The starting design is a nanobody that sits across the strands of its target, V-type ATP synthase subunit F from Nitrososphaerota, and reaches the neighbouring helices and loops.

Target sequence: MKIFTVGSKSFVTSFQLAGVPGIISESPQKALEDIKKLTDDSDVGLVLVSDDITESINDELTALRAEKSTLVFALPATGSEKTEVDYRVMLKKILGV

Starting nanobody: QVQLQESGGGLVQAGGSLRLSCAASGSGVSIRVAGWYRQAPGKQRELVAAIIRGGGTNYANSVKGRFTISRDNAANTVYLQMNSLKPEDTAVYYCNVYTSKSPWGFEKYWGQGTQVTVSS

Backbone model:
Amino acid sequence: MKIFTVGSKSFVTSFQLAGVPGIISESPQKALEDIKKLTDDSDVGLVLVSDDITESINDELTALRAEKSTLVFALPATGSEKTEVDYRVMLKKILGV
Amino acid sequence: QVQLQESGGGLVQAGGSLRLSCAASGSGVSIRVAGWYRQAPGKQRELVAAIIRGGGTNYANSVKGRFTISRDNAANTVYLQMNSLKPEDTAVYYCNVYTSKSPWGFEKYWGQGTQVTVSS
Repeated sequence: MKIFTVGSKSFVTSFQLAGVPGIISESPQKALEDIKKLTDDSDVGLVLVSDDITESINDELTALRAEKSTLVFALPATGSEKTEVDYRVMLKKILGV
Repeated sequence: QVQLQESGGGLVQAGGSLRLSCAASGSGVSIRVAGWYRQAPGKQRELVAAIIRGGGTNYANSVKGRFTISRDNAANTVYLQMNSLKPEDTAVYYCNVYTSKSPWGFEKYWGQGTQVTVSS
């Protein structure tokens, strides 16, 4: 099973450097569409999203989580000071490396 | 293979508390991501809570402030503390665990489910 990310360019690019594919979504509506596609893909087992994007689509995301078996997990959006290193630390914790 | 043992369900009065446990066993197993889902008869399954290895959590809005997901990494066990239970919380609760035996991939496992019944 694969992990995908959905979020801003910096969020997605940081995970791509660690080998996790993702979709850059610059708006909450685009992000919801991308998450729907990923949760329909049987090869995708986990979708990581930034919580700054998911806050404005909470109701739609709640419905999606009820309908789909793929886990959509919101990670804390970095404040203005979060870096690529912070995302790599989060990924290492999730992967257990 | 990884096996999940769920426990802690049962019958409780409204306003009461229960604590669900989901213990993962197997050679070299490490819980990376875990969640609790619930499904009442005739309703869609819903995500209740999820936790990652680093301690980040996600909750359904319907349970925020009442339920707490936690983990014990040494025991490979995930817990759901359910407080202020309501009849609407009545459901079969399933743990869902993402494990890895290697750095390259996750395997997803489901528990068999445990019944929680909240009487009014």

Residues are numbered sequentially along each chain, not by an antibody scheme. The binder's CDR2 covers target L71, F73 and I94, its CDR1 meets the target's C-terminal end, and its CDR3 touches target M1, I3 and L71. Framework residues rest near target R65 and K68. All structures and binding outcomes here come from computation rather than measurement. Every mutant is made by changing the running best nanobody.

Binder R53 in CDR2 lies against target G96, while W104 in CDR3 has no consistent contact. Is predicted binding up, down or flat after R53Y and W104F?

Result: Up, and this mutant becomes the running best. Y53 rests on target L95 and G96 and forms backbone hydrogen bonds with K93 and I94, while F104 only grazes target M1. A closer fit at the C-terminal end may explain the gain, though the mutations are not separated here.

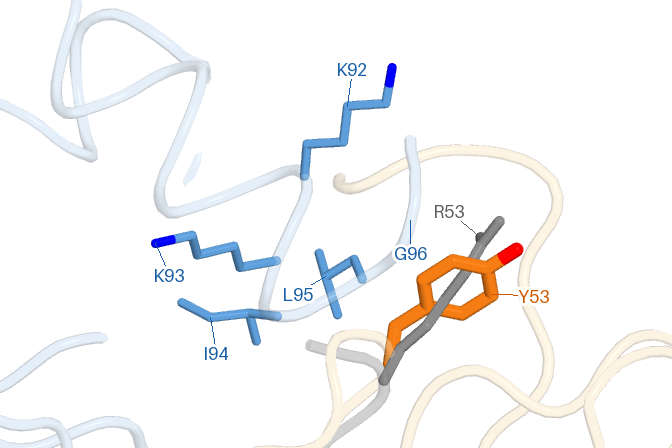
R53Y near target K93 to G96, with the old side chain gray, the new one orange and target residues blue. Each close-up shows one of several predicted models, with close polar atoms joined by dashes; a bond that most other predictions lack is treated as absent in the text.

Binder Y53 holds the target's C-terminal end. N58, also in CDR2, contacts target F73 and A74 and hydrogen-bonds to R65 and the A74 backbone. Suppose someone swaps in Y53F and N58L. Would that be an upgrade?

Result: No, a large predicted downgrade. The mutant cannot be placed reliably on the target. Leucine lacks asparagine's hydrogen-bonding amide, which is one plausible cause.

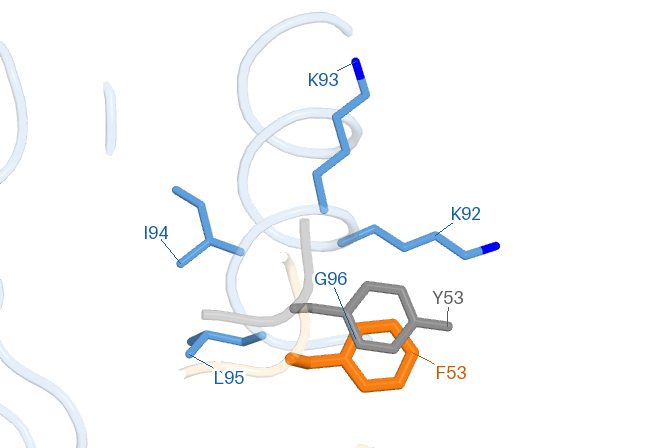
Y53F beside target residues K92 to G96.

Binder N58 hydrogen-bonds to target R65 and the A74 backbone. What's the verdict on N58Q alone, which keeps the amide but lengthens the side chain?

Result: Unfavourable, with far weaker predicted binding and no dependable bound arrangement. An amide alone seems insufficient, and the site probably needs asparagine's shorter reach too.

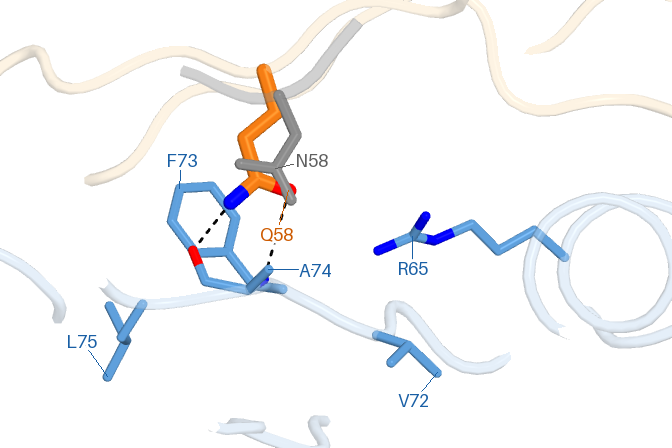
N58Q with target R65, F73 and A74.

In CDR2, G54 makes a backbone hydrogen bond with target K93, G56 brushes target F73, and N58 bonds to target R65 and A74. Does binding get worse or better with G54I, G56Q and N58D?

Result: Much worse, the prediction says, and the binder's placement is uncertain. Aspartate matches asparagine in size, but its side chain cannot donate a hydrogen bond. Replacing flexible glycines may also strain the loop.

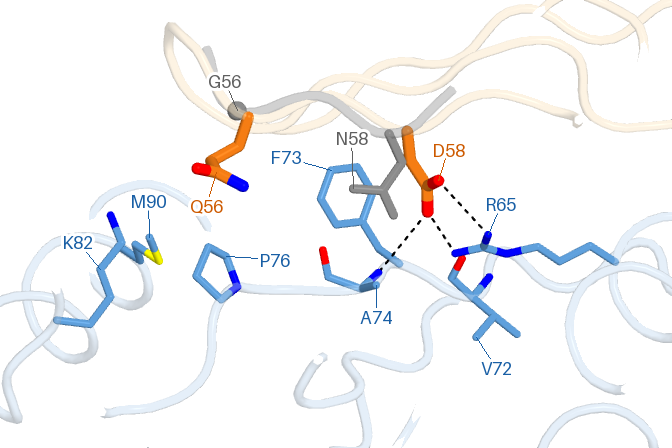
N58D and G56Q near target R65, F73, A74 and P76.

Binder Y53 lies on target L95 and G96, and N58 on target F73 and A74. Would a mutant with Y53Q and N58Y outcompete the running best?

Result: No, it is predicted to lose by a wide margin, and no trustworthy complex emerges. Tyrosine may be too bulky at 58, while glutamine gives up the ring at 53.

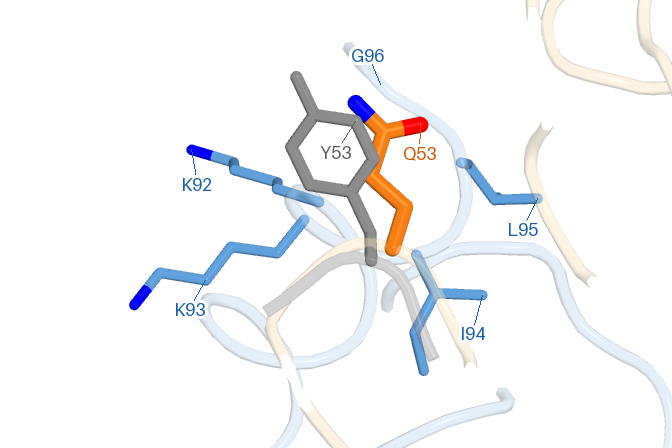
Y53Q beside target I94, L95 and G96.

Binder G56 skims target F73, and N58 hydrogen-bonds to the positively charged target R65. Is predicted binding up, down or flat after G56K and N58D?

Result: Sharply down, with no clear docking position. A possible charge pair with target R65 apparently cannot make up for losing the amide, the glycine or both. Every mutant that replaces N58 has fared badly.

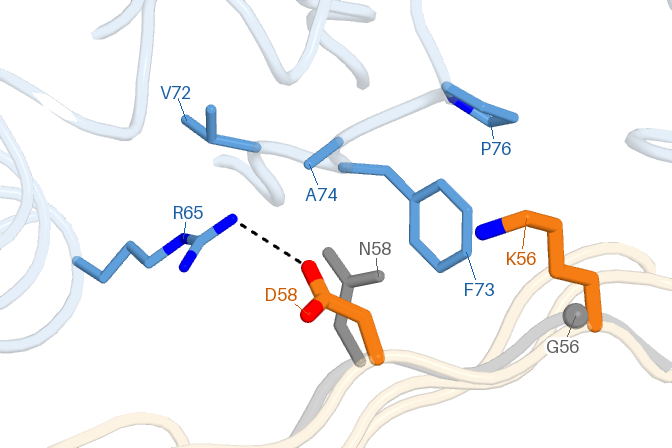
N58D and G56K near target R65, F73 and A74.

Binder I52 sits against target F73 and I94, and G54 bonds to the backbone of target K93. Suppose someone swaps in I52T and G54I. Is that an upgrade?

Result: No, a predicted downgrade, and the new contacts cannot be assigned with confidence. Small, polar threonine probably suits this hydrophobic patch less well, and branched isoleucine may restrict the loop at 54.

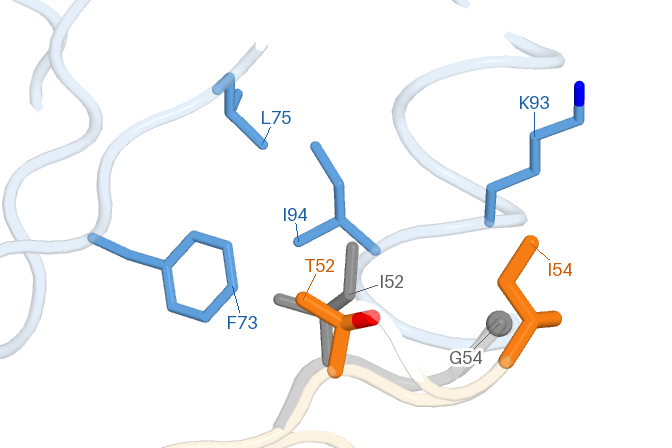
I52T and G54I with target F73, L75, K93 and I94.

Binder I52 touches target F73 and I94. In CDR3, S100 has no lasting contact, while F106 meets target I3 and L95 and shares a backbone hydrogen bond with M1. What's the verdict on I52L, S100L and F106L?

Result: Favourable: predicted binding improves, and all three carry forward. L52 keeps the same partners, and L100 just reaches target V97. L106 retains the backbone bond and nestles against target M1, I3 and L46. Leucine may fit these strands better than a rigid ring, but no single mutation can be credited.

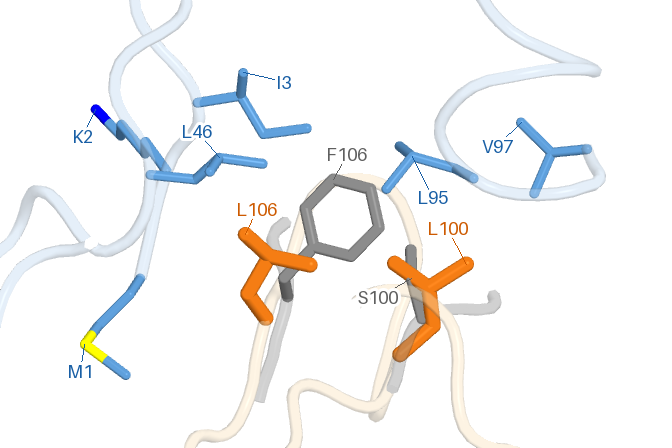
F106L and S100L near target M1, I3, L46, L95 and V97.

Binder G54 bonds to the backbone of target K93, T57 grazes target F73, and G105 grazes target M1. Does binding get worse or better with G54D, T57N and G105D?

Result: Better, as modelled, giving a new running best. D54 lies against target K93 and I94, D105 hydrogen-bonds to the target M1 backbone, and N57 remains peripheral. Binder Y53 also settles onto target I94. The added bond and a negative charge near lysine may both contribute.

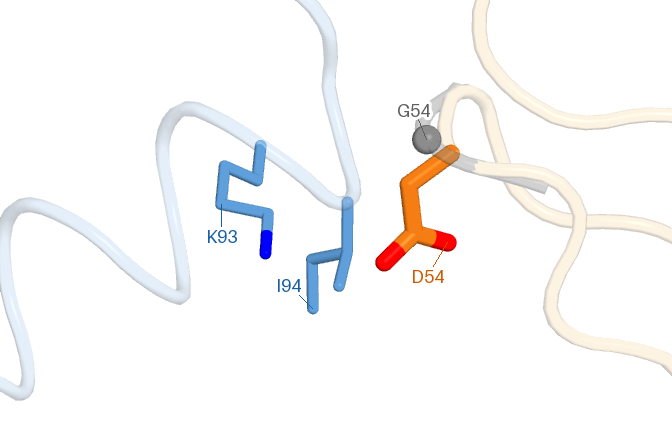
G54D beside target K93 and I94.

Binder R32 in CDR1 hydrogen-bonds to the backbone of target L95 and G96, and F104 now rests on target I3, L91 and L95. Would a mutant with R32Y and F104R outcompete the running best?

Result: No, it is expected to lose heavily. Y32 lies on target I3, L46 and I94, R104 touches target G19, and binder Y53 loses part of its hold. Likely costs are the missing arginine bonds and a charge introduced at a hydrophobic patch.

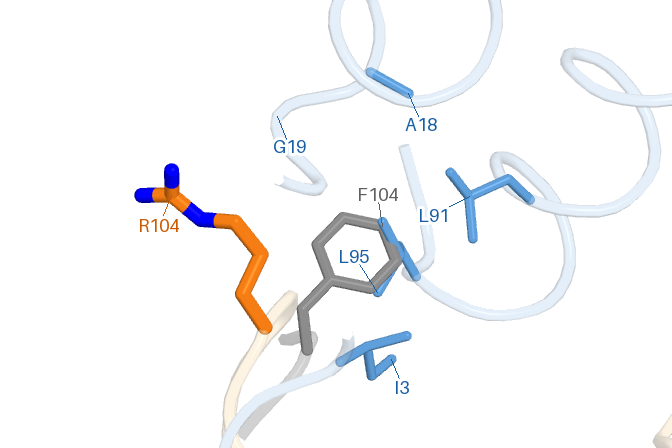
F104R near target I3, G19, L91 and L95.

Binder L52 contacts target F73 and I94, while L106 contacts target M1, I3 and L46. Is predicted binding up, down or flat after L52F and L106W?

Result: Far down, with no reliable placement on the target. Both replacements are hydrophobic but larger, suggesting that at least one site has little spare room.

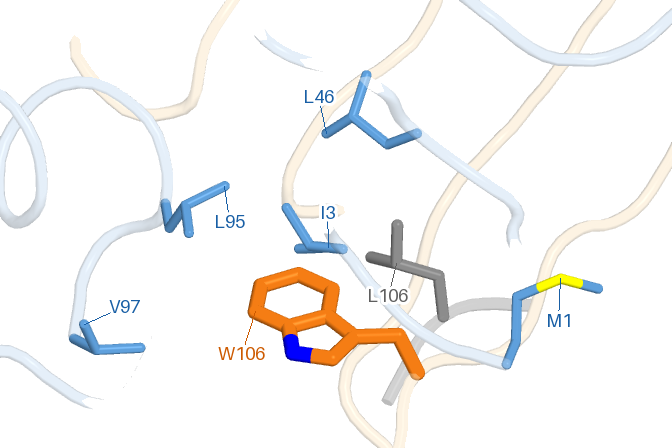
L106W with target M1, I3 and L46.

Binder A50 in CDR2 sits on target L71 and F73. K108 in CDR3 touches target M1 and hydrogen-bonds to the backbone and side chain of S69. Suppose someone swaps in A50I and K108L. Would that be an upgrade?

Result: No, a steep predicted downgrade. I50 keeps alanine's partners and L108 still touches target M1, but the S69 bonds vanish. Binder Y53 and D54 also stop packing against target I94. Lost polar bonds, crowding at 50 or both could be responsible.

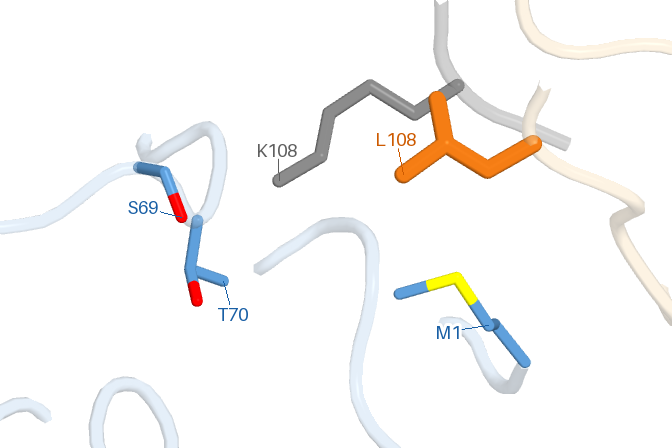
K108L beside target M1, S69 and T70.

Binder D105 hydrogen-bonds to the backbone of target M1, which binder E107 only brushes. What's the verdict on D105A and E107P?

Result: Unfavourable, with much weaker computed binding. A105 loses the bond, and P107 makes no stable contact. Binder L100 gains packing on target V97, but L106 leaves target L46. Alanine cannot replace aspartate's polar group, and proline may distort CDR3.

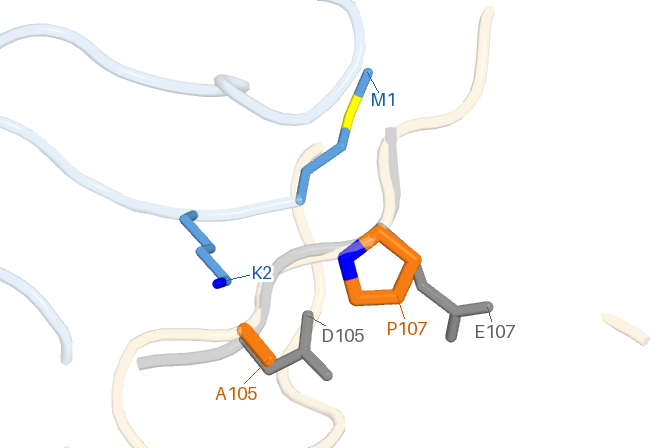
D105A and E107P near target M1 and K2.

Binder R32 bonds to the backbone of target L95 and G96, and D54 touches target K93 and I94. Y98 in CDR3 lies on target G45 and L71 and bonds to their backbones. Would a mutant with R32A, D54S and Y98V outcompete the running best?

Result: No, it is predicted to fall far behind. A32 touches target L95 without hydrogen bonding, S54 contacts target I94 and bonds to its backbone, and V98 has no steady partner. The shorter side chains probably sacrifice too much reach, though their shares are unknown.

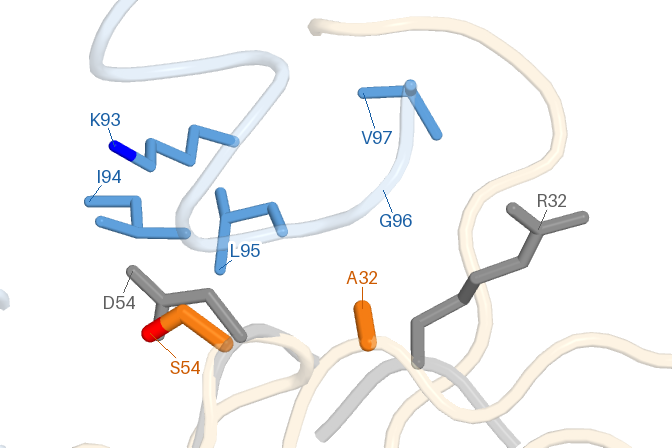
R32A and D54S beside target K93 to V97.

Binder S30 in CDR1 has no regular contact with the target. Does binding get worse or better with S30R?

Result: Better in the prediction, so S30R is kept. R30 makes no regular contact either. Elsewhere, binder V33 meets target F73 and framework Y37 meets target S69 and L71, while binder N58 loses its bonds to target R65 and A74 and its packing on F73. The contacts do not clearly explain the gain.

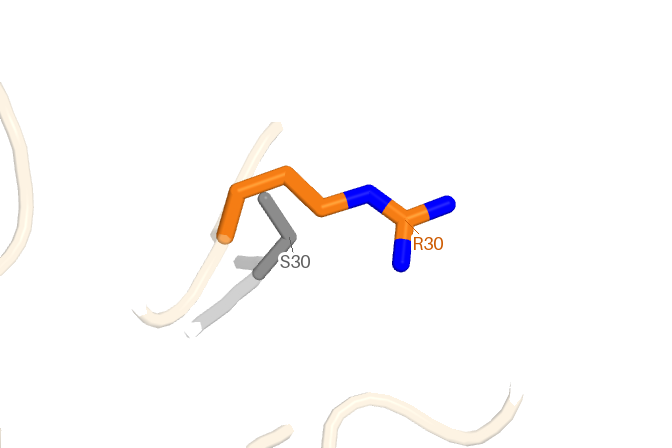
S30R, with no target residue close enough to be drawn.

Binder Y53 covers target I94, L95 and G96, and D54 touches target K93 and I94. Would a mutant with Y53R and D54S outcompete the running best?

Result: No, its expected binding is far weaker. R53 keeps a backbone bond to target I94 and S54 makes one to target K93, but neither packs against I94. Losing the ring, or making the loop more positive beside a target lysine, may be the cost.

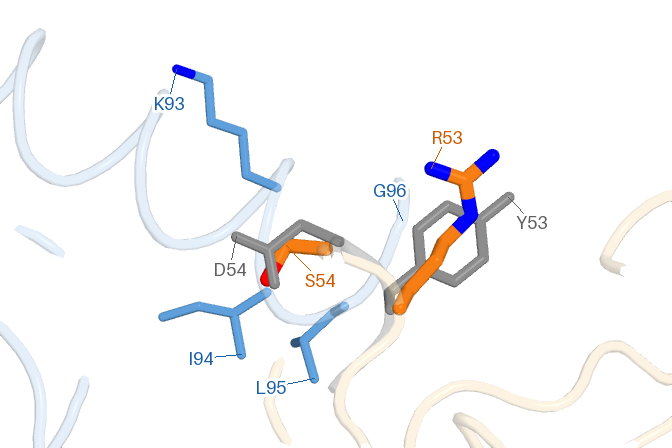
Y53R and D54S near target K93 to G96.

Binder Y53 rests on target I94, L95 and G96, with a backbone bond to I94. Is predicted binding up, down or flat after Y53F alone?

Result: Flat, and the running best keeps Y53. F53 retains the backbone bond and the contacts with target L95 and G96, though not the I94 packing. The hydroxyl seems dispensable, which points to N58L as the likelier problem in the earlier pairing.

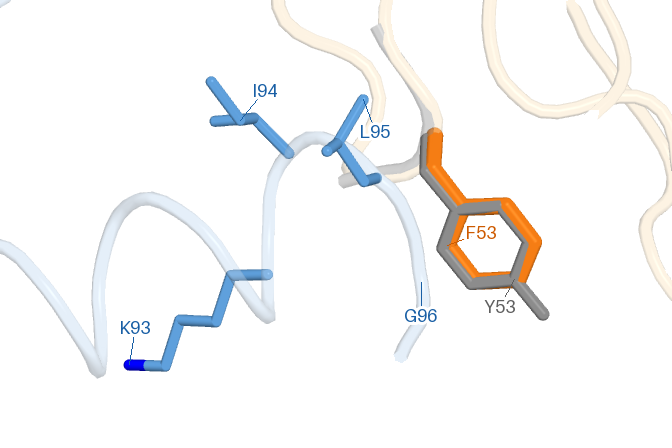
Y53F with target K93, I94, L95 and G96.

Binder L52 lies on target F73 and I94, and L106 on target M1, I3 and L46. Suppose someone swaps in L52F and L106V. Is that an upgrade?

Result: No, a major predicted downgrade. F52 adds a contact with target L75, but V106 falls short of target L46, and binder R32 loses its bond to target G96. Valine may underfill its site, while phenylalanine may displace its neighbours.

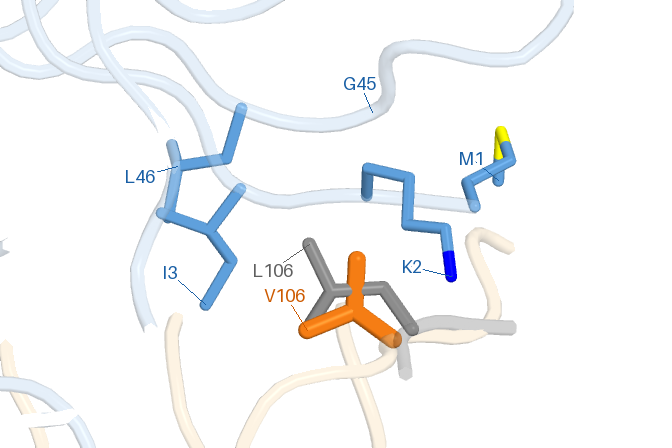
L106V near target M1, I3, G45 and L46.

Binder Y59 in CDR2 lightly touches target T62. Y98 lies on target G45 and L71 and now bonds to the backbone of G45 and S69. What's the verdict on Y59R and Y98L?

Result: Favourable: modelled binding improves, and both are kept. R59 still only skims target T62, while L98 holds target L71 without tyrosine's bonds. Binder K108 gains a bond to the target S69 backbone, and L106 trades target L46 for G45. Leucine may preserve the reach that valine lacks while letting CDR3 resettle, though R59 could also contribute.

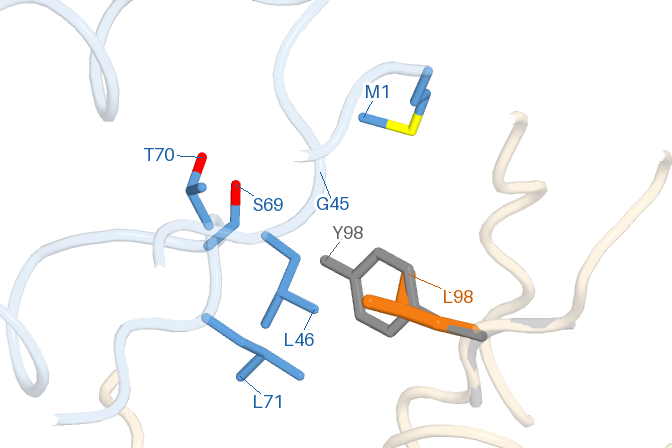
Y98L with target G45, L46, S69 and L71.

This mutant is the overall best, with a confidently modelled interface and far better predicted binding than the start. It carries S30R, I52L, R53Y, G54D, T57N, Y59R, Y98L, S100L, W104F, G105D and F106L.

Final nanobody: QVQLQESGGGLVQAGGSLRLSCAASGSGVRIRVAGWYRQAPGKQRELVAAILYDGGNNRANSVKGRFTISRDNAANTVYLQMNSLKPEDTAVYYCNVLTLKSPFDLEKYWGQGTQVTVSS

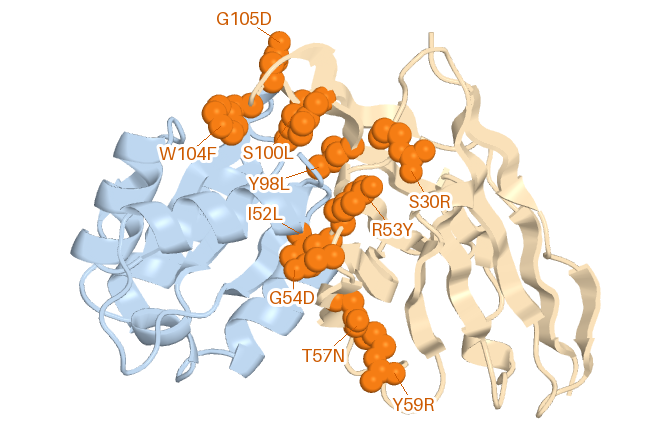
The whole final complex, with the target pale blue, the binder pale orange and side chains that differ from the start as orange spheres.

For this target, the predictions favour well-sized hydrophobic side chains over the strands and nearby helices. Binder A50 and L52 cover target F73, L98 covers target L71, and F104 and L106 surround target I3. At the target's C-terminal end they favour an aromatic residue at binder position 53, either tyrosine or phenylalanine, with D54 beside target K93.

Around that core, they favour polar side chains that reach the target's backbone: R32 to target L95 and G96, Y37 to target K68 and S69, N58 to target V72, D105 to target M1, and K108 to target S69. Arginine at binder position 30 also helps, apparently indirectly.

The predictions disfavour replacing N58, even with glutamine. They also disfavour mutants that remove R32, D105 or K108, enlarge A50, put phenylalanine or threonine at 52, charge position 104, or exchange L106 for tryptophan or valine. Those warnings come from combined mutations, so each is less certain on its own.